Nanobody variants against a CarD family transcriptional regulator

The target was a CarD family transcriptional regulator from Eubacteriales, possibly a single domain of it.

Target sequence: MFHIGDQIVHPLHGAGVIEDIVERTIDGTPAQYYALRPAFGDTQLFIPVDSCEKLGIRPVCSRAQAEAFLHKLDDVARSEDKGWNQRYRENMLHIRSGDLLEVAQVVKNLAERDRERGLSTGEKKMLASAKQILASELAFSLGISPEEAGNLIRQRLCI

Starting nanobody, numbered sequentially along the chain: QWQLVESGGGLVQAGGSLRLSCTASGFSLRYMDVGWYRQTAGNEREWVAFISFEGSTDYADSVKGRFTISRDNAKNTVYLQMNSLKPEDTAVYYCATGVNRRTKKPGNGGYWGQGTPVTVSS

This is the structural model for those sequences.
């Protein structure tokens, strides 16, 4: 399905490059794994080839799709004020969806809350993760550095 | 490091023209929306012109038809061509990134230049 050199997105780990396809035997059952190098960090991730659809693994979007996403960021609104537990669960669902606009909603909500009220430790980690997920995909799709992608997100979301 | 630098301001007679430049260093303007603003002493900064990363433009009513905003991504620069200048155009002119397309206000993540003064004499 994917090949070495392909740029893919993991919904929770962000975008990266497939560097190898390796066979592992676990409990006597051989299976193939993608060796993924995420855009952030140096640690490879091993993803079972057979689990990609279940995990929501997909190719990075095209440059045209990334530019359309940037245009749509003008429409990202603040979420309704809700209790902490509900907000946390909803943000996790948005991140797990793998949809760029849903992840952007998480970034905007948490960044604005942090400025106004501060975030819990769990929320700070979630914000950092959501920013990295967005920045990693945009960096690949637009051909810009991860730092440039992070700045672009901050400016477009007005945060 | 990350800077916006305005240039091209100066003294000009009414009816004259100036071209302002806003150049980014340390980062790319390629995918950024950019605005021009101006400020007179004792007043808040006033929005003047806007250009999106796609090239769409918008202008304050007071400058429509006289000012033109443009971008040159290869030079990492946004321009403001100011024609038919009037004494009331006298101000310090600023560029900013991170401009909201609807409100025309820069967000918390935007950068401002230090400004370039423009004086239009009678």

Every structure and every change in binding described here was predicted by computation, and none was observed in an experiment.

1. The first candidate put isoleucine in place of Tyr31 in the nanobody's CDR1 loop and leucine in place of Glu54 in CDR2. The modelled interaction got much weaker. Tyr31 had hydrogen-bonded to the target's Arg63 and Glu67 while lying against Leu70, Leu142 and Leu152, and the binder's Glu54 had hydrogen-bonded to target His71. Hydrocarbon side chains cannot make those bonds, but with no reliable placement of the mutant, and both changes made together, neither could be singled out. The starting design remained the parent.

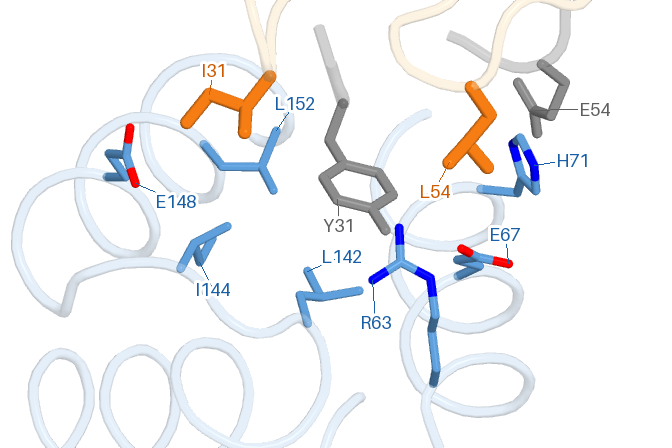
Isoleucine for Tyr31 and leucine for Glu54 near target Arg63, Glu67 and His71, with old side chains gray, new ones orange and target residues blue. Here and below, any dashes link polar atoms that lie close in one sampled model; the description keeps to bonds found in a majority of the models.

2. Asparagine in place of Asp33, in CDR1, was predicted to strengthen binding greatly. The aspartate had formed a salt bridge with the target's Arg156, but it also sat near the negative charge of target Asp74. Asparagine gave up the bridge and hydrogen-bonded to Asp74, so a neutral side chain of similar shape probably turned repulsion into attraction. Among other shifts, the binder's Tyr31 gained a backbone hydrogen bond to target Arg156. This candidate became the parent.

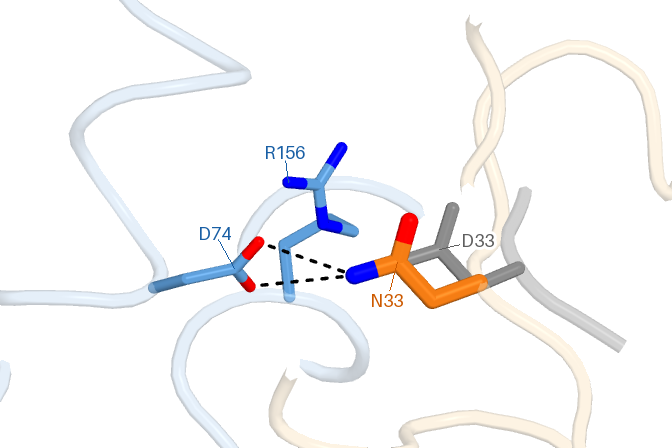
Asparagine in place of Asp33, with target Asp74 and Arg156.

3. With threonine in place of the new Asn33, the predicted effect was strongly negative. The hydrogen bond from this position to target Asp74 disappeared, and threonine only grazed target Arg156. Although also neutral and polar, threonine is shorter and branches near the backbone, so its hydroxyl may have been unable to reach the aspartate. Asparagine stayed.

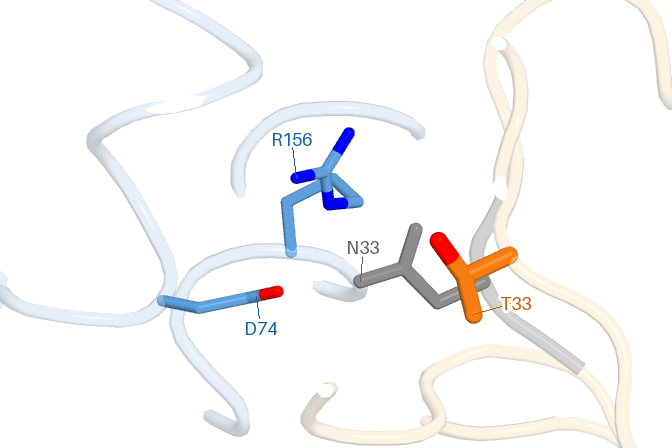
Threonine in place of Asn33, beside target Asp74 and Arg156.

4. Two CDR3 mutations, lysine in place of Arg102 and proline in place of Asn108, were together predicted to stabilize the complex. Lysine preserved the salt bridge to target Asp75. Proline kept the contact with target Arg115 and also rested against Ile159, a suitable partner for its nonpolar ring. Nearby, the binder's Gly109 gained a backbone hydrogen bond to target Gln155, and its Tyr111 a hydrogen bond to target Asn151. Proline may have steadied the loop, though the gain belonged to the pair, and both mutations were carried forward.

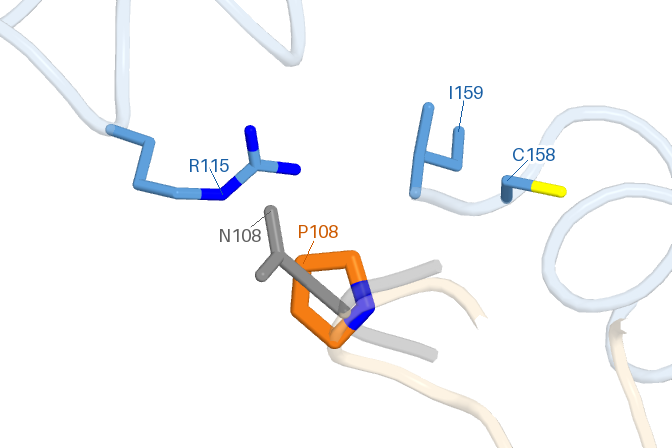
Proline in place of Asn108, with target Arg115, Cys158 and Ile159.

5. The next candidate carried tyrosine in place of Arg101 and methionine in place of Gly107, both in CDR3. It was predicted to weaken binding severely. In the parent, Arg101 lay against target Asp74 and formed a salt bridge with it, while Gly107 just brushed target Cys158. The mutant could not be positioned with confidence. Losing the positive charge and crowding the loop were both plausible causes, and neither mutation was kept.

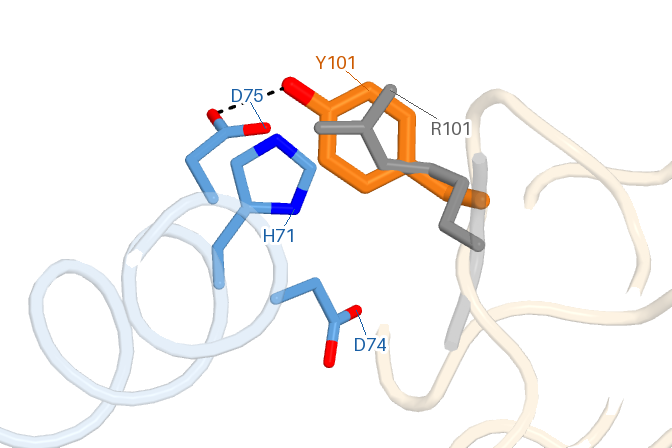
Tyrosine in place of Arg101, near target His71, Asp74 and Asp75.

6. Asparagine in place of Tyr31, with no other mutation, made the modelled interaction far weaker. No dependable bound structure emerged, so any explanation rested on the parent. There the tyrosine spanned a mixed surface of the target, meeting Leu70, Leu142 and Leu152 while hydrogen-bonding to Arg63 and Glu67. Asparagine can make hydrogen bonds too, but it presumably lacked the reach and broad nonpolar face that this site called for.

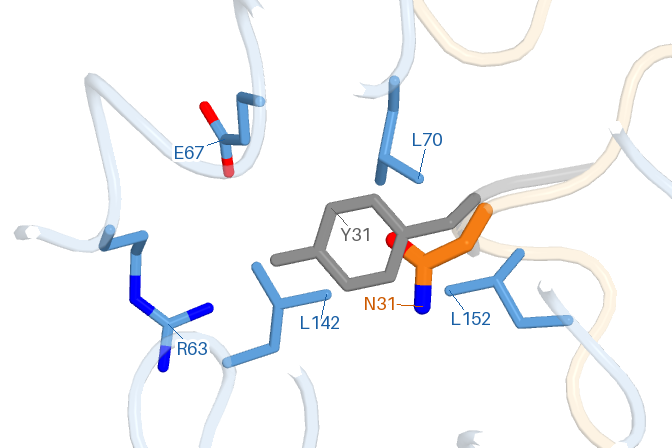
Asparagine in place of Tyr31, overlaid on the parent's pose with target Arg63, Glu67, Leu70, Leu142 and Leu152.

7. Leucine in place of Met32, in CDR1, had a positive predicted effect. Methionine had touched the target's Leu152 and Gln155. Leucine retained only Gln155, and the binder's Asn100 lost a hydrogen bond to the backbone of target Asp74, so the contacts did not explain the gain. One possibility was that the less flexible leucine paid a smaller price for settling into place. This candidate became the new parent.

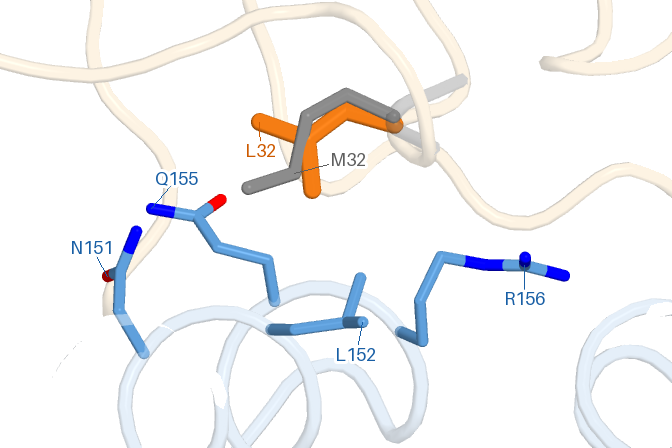
Leucine in place of Met32, with target Asn151, Leu152, Gln155 and Arg156.

8. Back in CDR3, tyrosine in place of Pro108 was predicted to destabilize the complex. Tyrosine still leaned on target Arg115 but no longer met Ile159, and the binder's Phe53 lost contact with target Glu67. The compact proline ring probably fitted this spot better than a large aromatic group, or held the backbone in a more useful shape. Proline was retained.

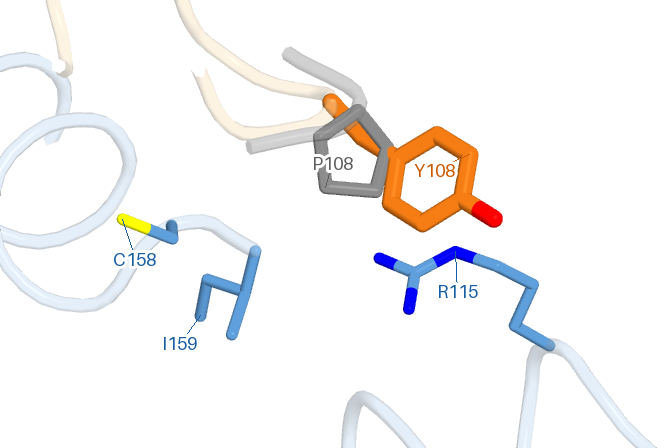
Tyrosine in place of Pro108, beside target Arg115, Cys158 and Ile159.

9. The modelled interaction also got weaker with valine in place of the neighbouring Gly107. Where glycine had scarcely reached target Cys158, valine pressed against both Cys158 and Gln155. However, the backbone hydrogen bond from the binder's Gly98 to target Gln155 was lost. A branched side chain may have shifted the loop, costing more than the extra packing returned, and the parent was kept.

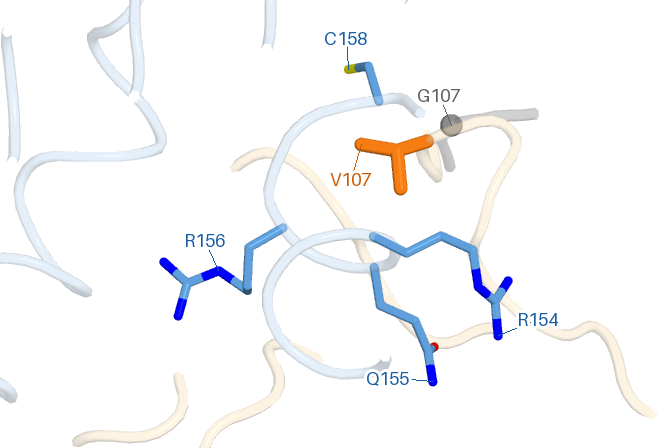
Valine in place of Gly107, with target Arg154, Gln155, Arg156 and Cys158.

10. Aspartate in place of Asn100 and leucine in place of Lys104, both in CDR3, left predicted binding about the same. Asn100 had made only glancing contact with the target's Asp74 and Cys158, and aspartate settled against Cys158. Position 104 had no consistent partner on the target before or after. Both side chains seemed peripheral to the interface, although opposing effects could have cancelled. The parent did not change.

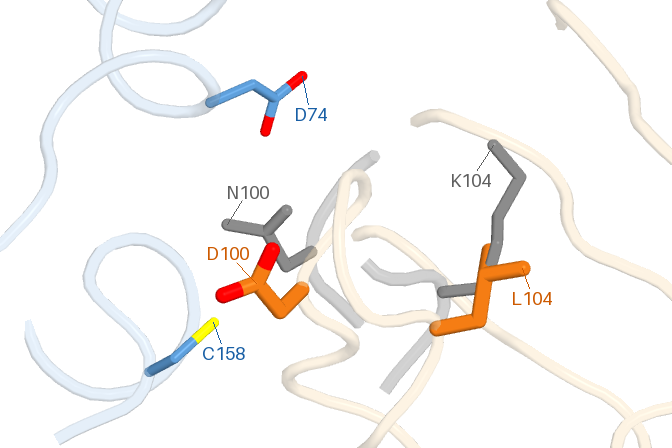
Aspartate for Asn100 and leucine for Lys104, with target Asp74 and Cys158.

11. For alanine in place of Gly107, the predicted effect was negative. Alanine only skimmed the target's Gln155 and Cys158. Elsewhere, the binder's Asn100 and Arg101 gained contacts, but its Phe53 and Glu54 stopped packing against target His71, and its Pro108 left target Arg115. Since even a methyl group was unfavorable, as valine had been, the loop probably relied on the backbone freedom of glycine, which stayed.

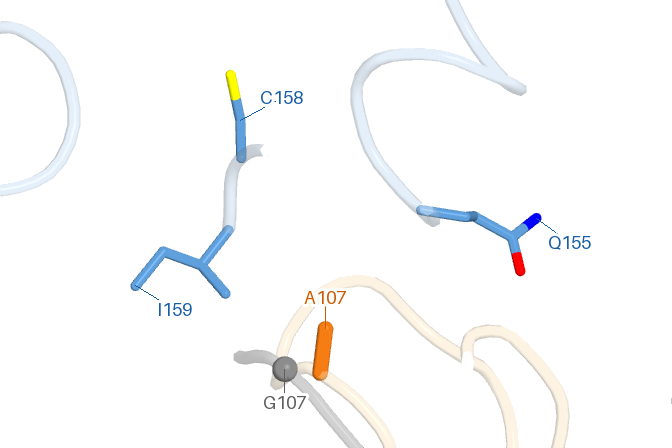
Alanine in place of Gly107, near target Gln155, Cys158 and Ile159.

12. Lysine in place of Asn33 was predicted to destabilize the complex markedly. It exchanged the hydrogen bond to target Asp74 for a salt bridge, but brought its positive charge close to target Arg156. The binder's Lys102 also lost its bridge to target Asp75. This mirrored the original aspartate: between an acidic and a basic residue, either charge apparently attracted one neighbour while repelling the other. The neutral amide remained.

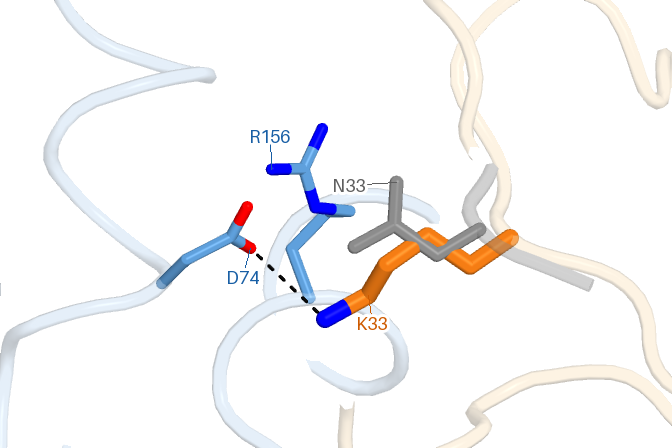
Lysine in place of Asn33, with target Asp74 and Arg156.

13. Putting lysine in place of Tyr31 was predicted to weaken binding sharply, and the candidate gave no trustworthy bound arrangement. In principle lysine could have paired with target Glu67, but the target's Arg63 was also nearby, and a flexible charged chain is a poor substitute for an aromatic ring among leucines. As with asparagine, the likely loss was tyrosine's combination of packing and hydrogen bonding.

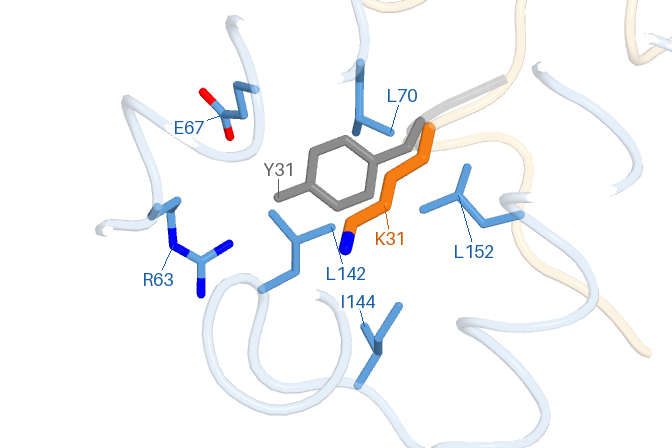
Lysine in place of Tyr31, overlaid on the parent's pose with target Arg63, Glu67, Leu70, Leu142 and Leu152.

14. Serine in place of Asn100, together with arginine in place of Lys102, made no appreciable difference to the modelled interaction. Serine touched target Cys158 only lightly. The restored arginine lacked lysine's salt bridge to target Asp75 and merely brushed Asp74 and Ala77. That bridge therefore seemed dispensable, which hinted, without isolating it, that proline had been the more useful mutation in candidate 4. The parent stood.

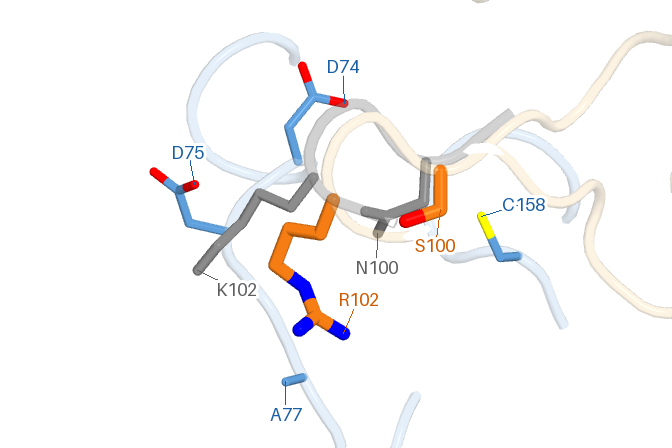
Serine for Asn100 and arginine for Lys102, with target Asp74, Asp75, Ala77 and Cys158.

15. In CDR1, tyrosine in place of Arg30 was combined with aspartate in place of Tyr31. The predicted effect was large and negative. The parent's Arg30 sat near the like-charged Arg63 of the target, so removing it might have eased a repulsion. Aspartate, however, put a small charged group where a ring had covered the target's leucines. No reliable complex was obtained; the earlier results pointed toward position 31, and the effect at position 30 remained unresolved. Neither mutation was adopted.

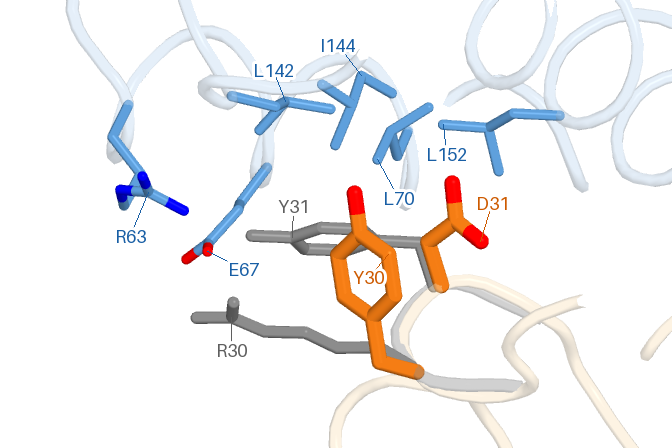
Tyrosine for Arg30 and aspartate for Tyr31, overlaid on the parent's pose near target Arg63, Glu67, Leu70 and Leu142.

16. With leucine in place of Phe53, in CDR2, the predicted stability of the complex was essentially unchanged. Phenylalanine had lain against the target's Glu67, Leu70, His71 and Arg156, and leucine kept all but Glu67. The salt bridge from the binder's Lys102 to target Asp75 also dropped out. An aliphatic side chain thus appeared to serve about as well as the ring, and the parent was retained.

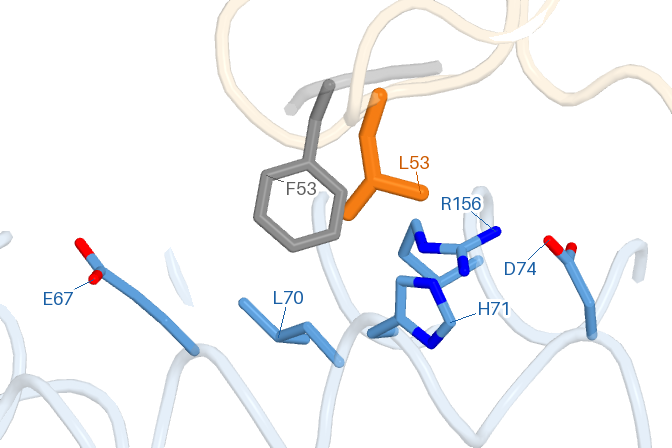
Leucine in place of Phe53, with target Glu67, Leu70, His71, Asp74 and Arg156.

The best design overall was candidate 7, which carried leucine in place of Met32, asparagine in place of Asp33, lysine in place of Arg102 and proline in place of Asn108. Its interface was modelled with confidence, and it was predicted to bind far more strongly than the starting nanobody.

Final sequence: QWQLVESGGGLVQAGGSLRLSCTASGFSLRYLNVGWYRQTAGNEREWVAFISFEGSTDYADSVKGRFTISRDNAKNTVYLQMNSLKPEDTAVYYCATGVNRKTKKPGPGGYWGQGTPVTVSS

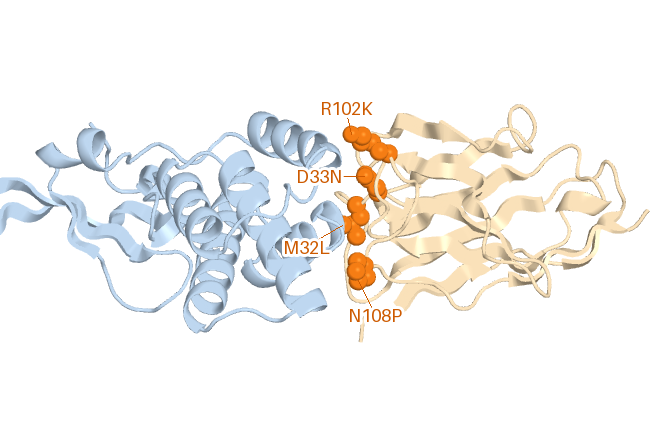
The whole final complex, with the target pale blue, the binder pale orange and the side chains that differ from the start as orange spheres.

Taken together, the predictions favored a binder anchored through CDR1. At position 31 they favored tyrosine, which covered the target's Leu70, Leu142 and Leu152 while hydrogen-bonding to Arg63 and Glu67. At position 33 they favored a neutral amide able to reach target Asp74 without repelling Arg156, and at position 32 leucine over methionine. In CDR2, either phenylalanine or leucine at position 53 supplied hydrophobic packing against target Leu70 and His71.

In CDR3, the preferred arrangement was glycine at 107 followed by proline against target Arg115 and Ile159, with backbone hydrogen bonds from the binder's Gly98 and Gly109 to target Gln155. The binder's Arg101, paired with target Asp74, looked worth keeping, though it was never changed alone, while positions 100, 102 and 104 seemed more forgiving. The predictions argued against replacing the binder's Tyr31, placing either charge or a short branched residue at 33, adding a side chain at 107, or putting a bulky aromatic ring at 108.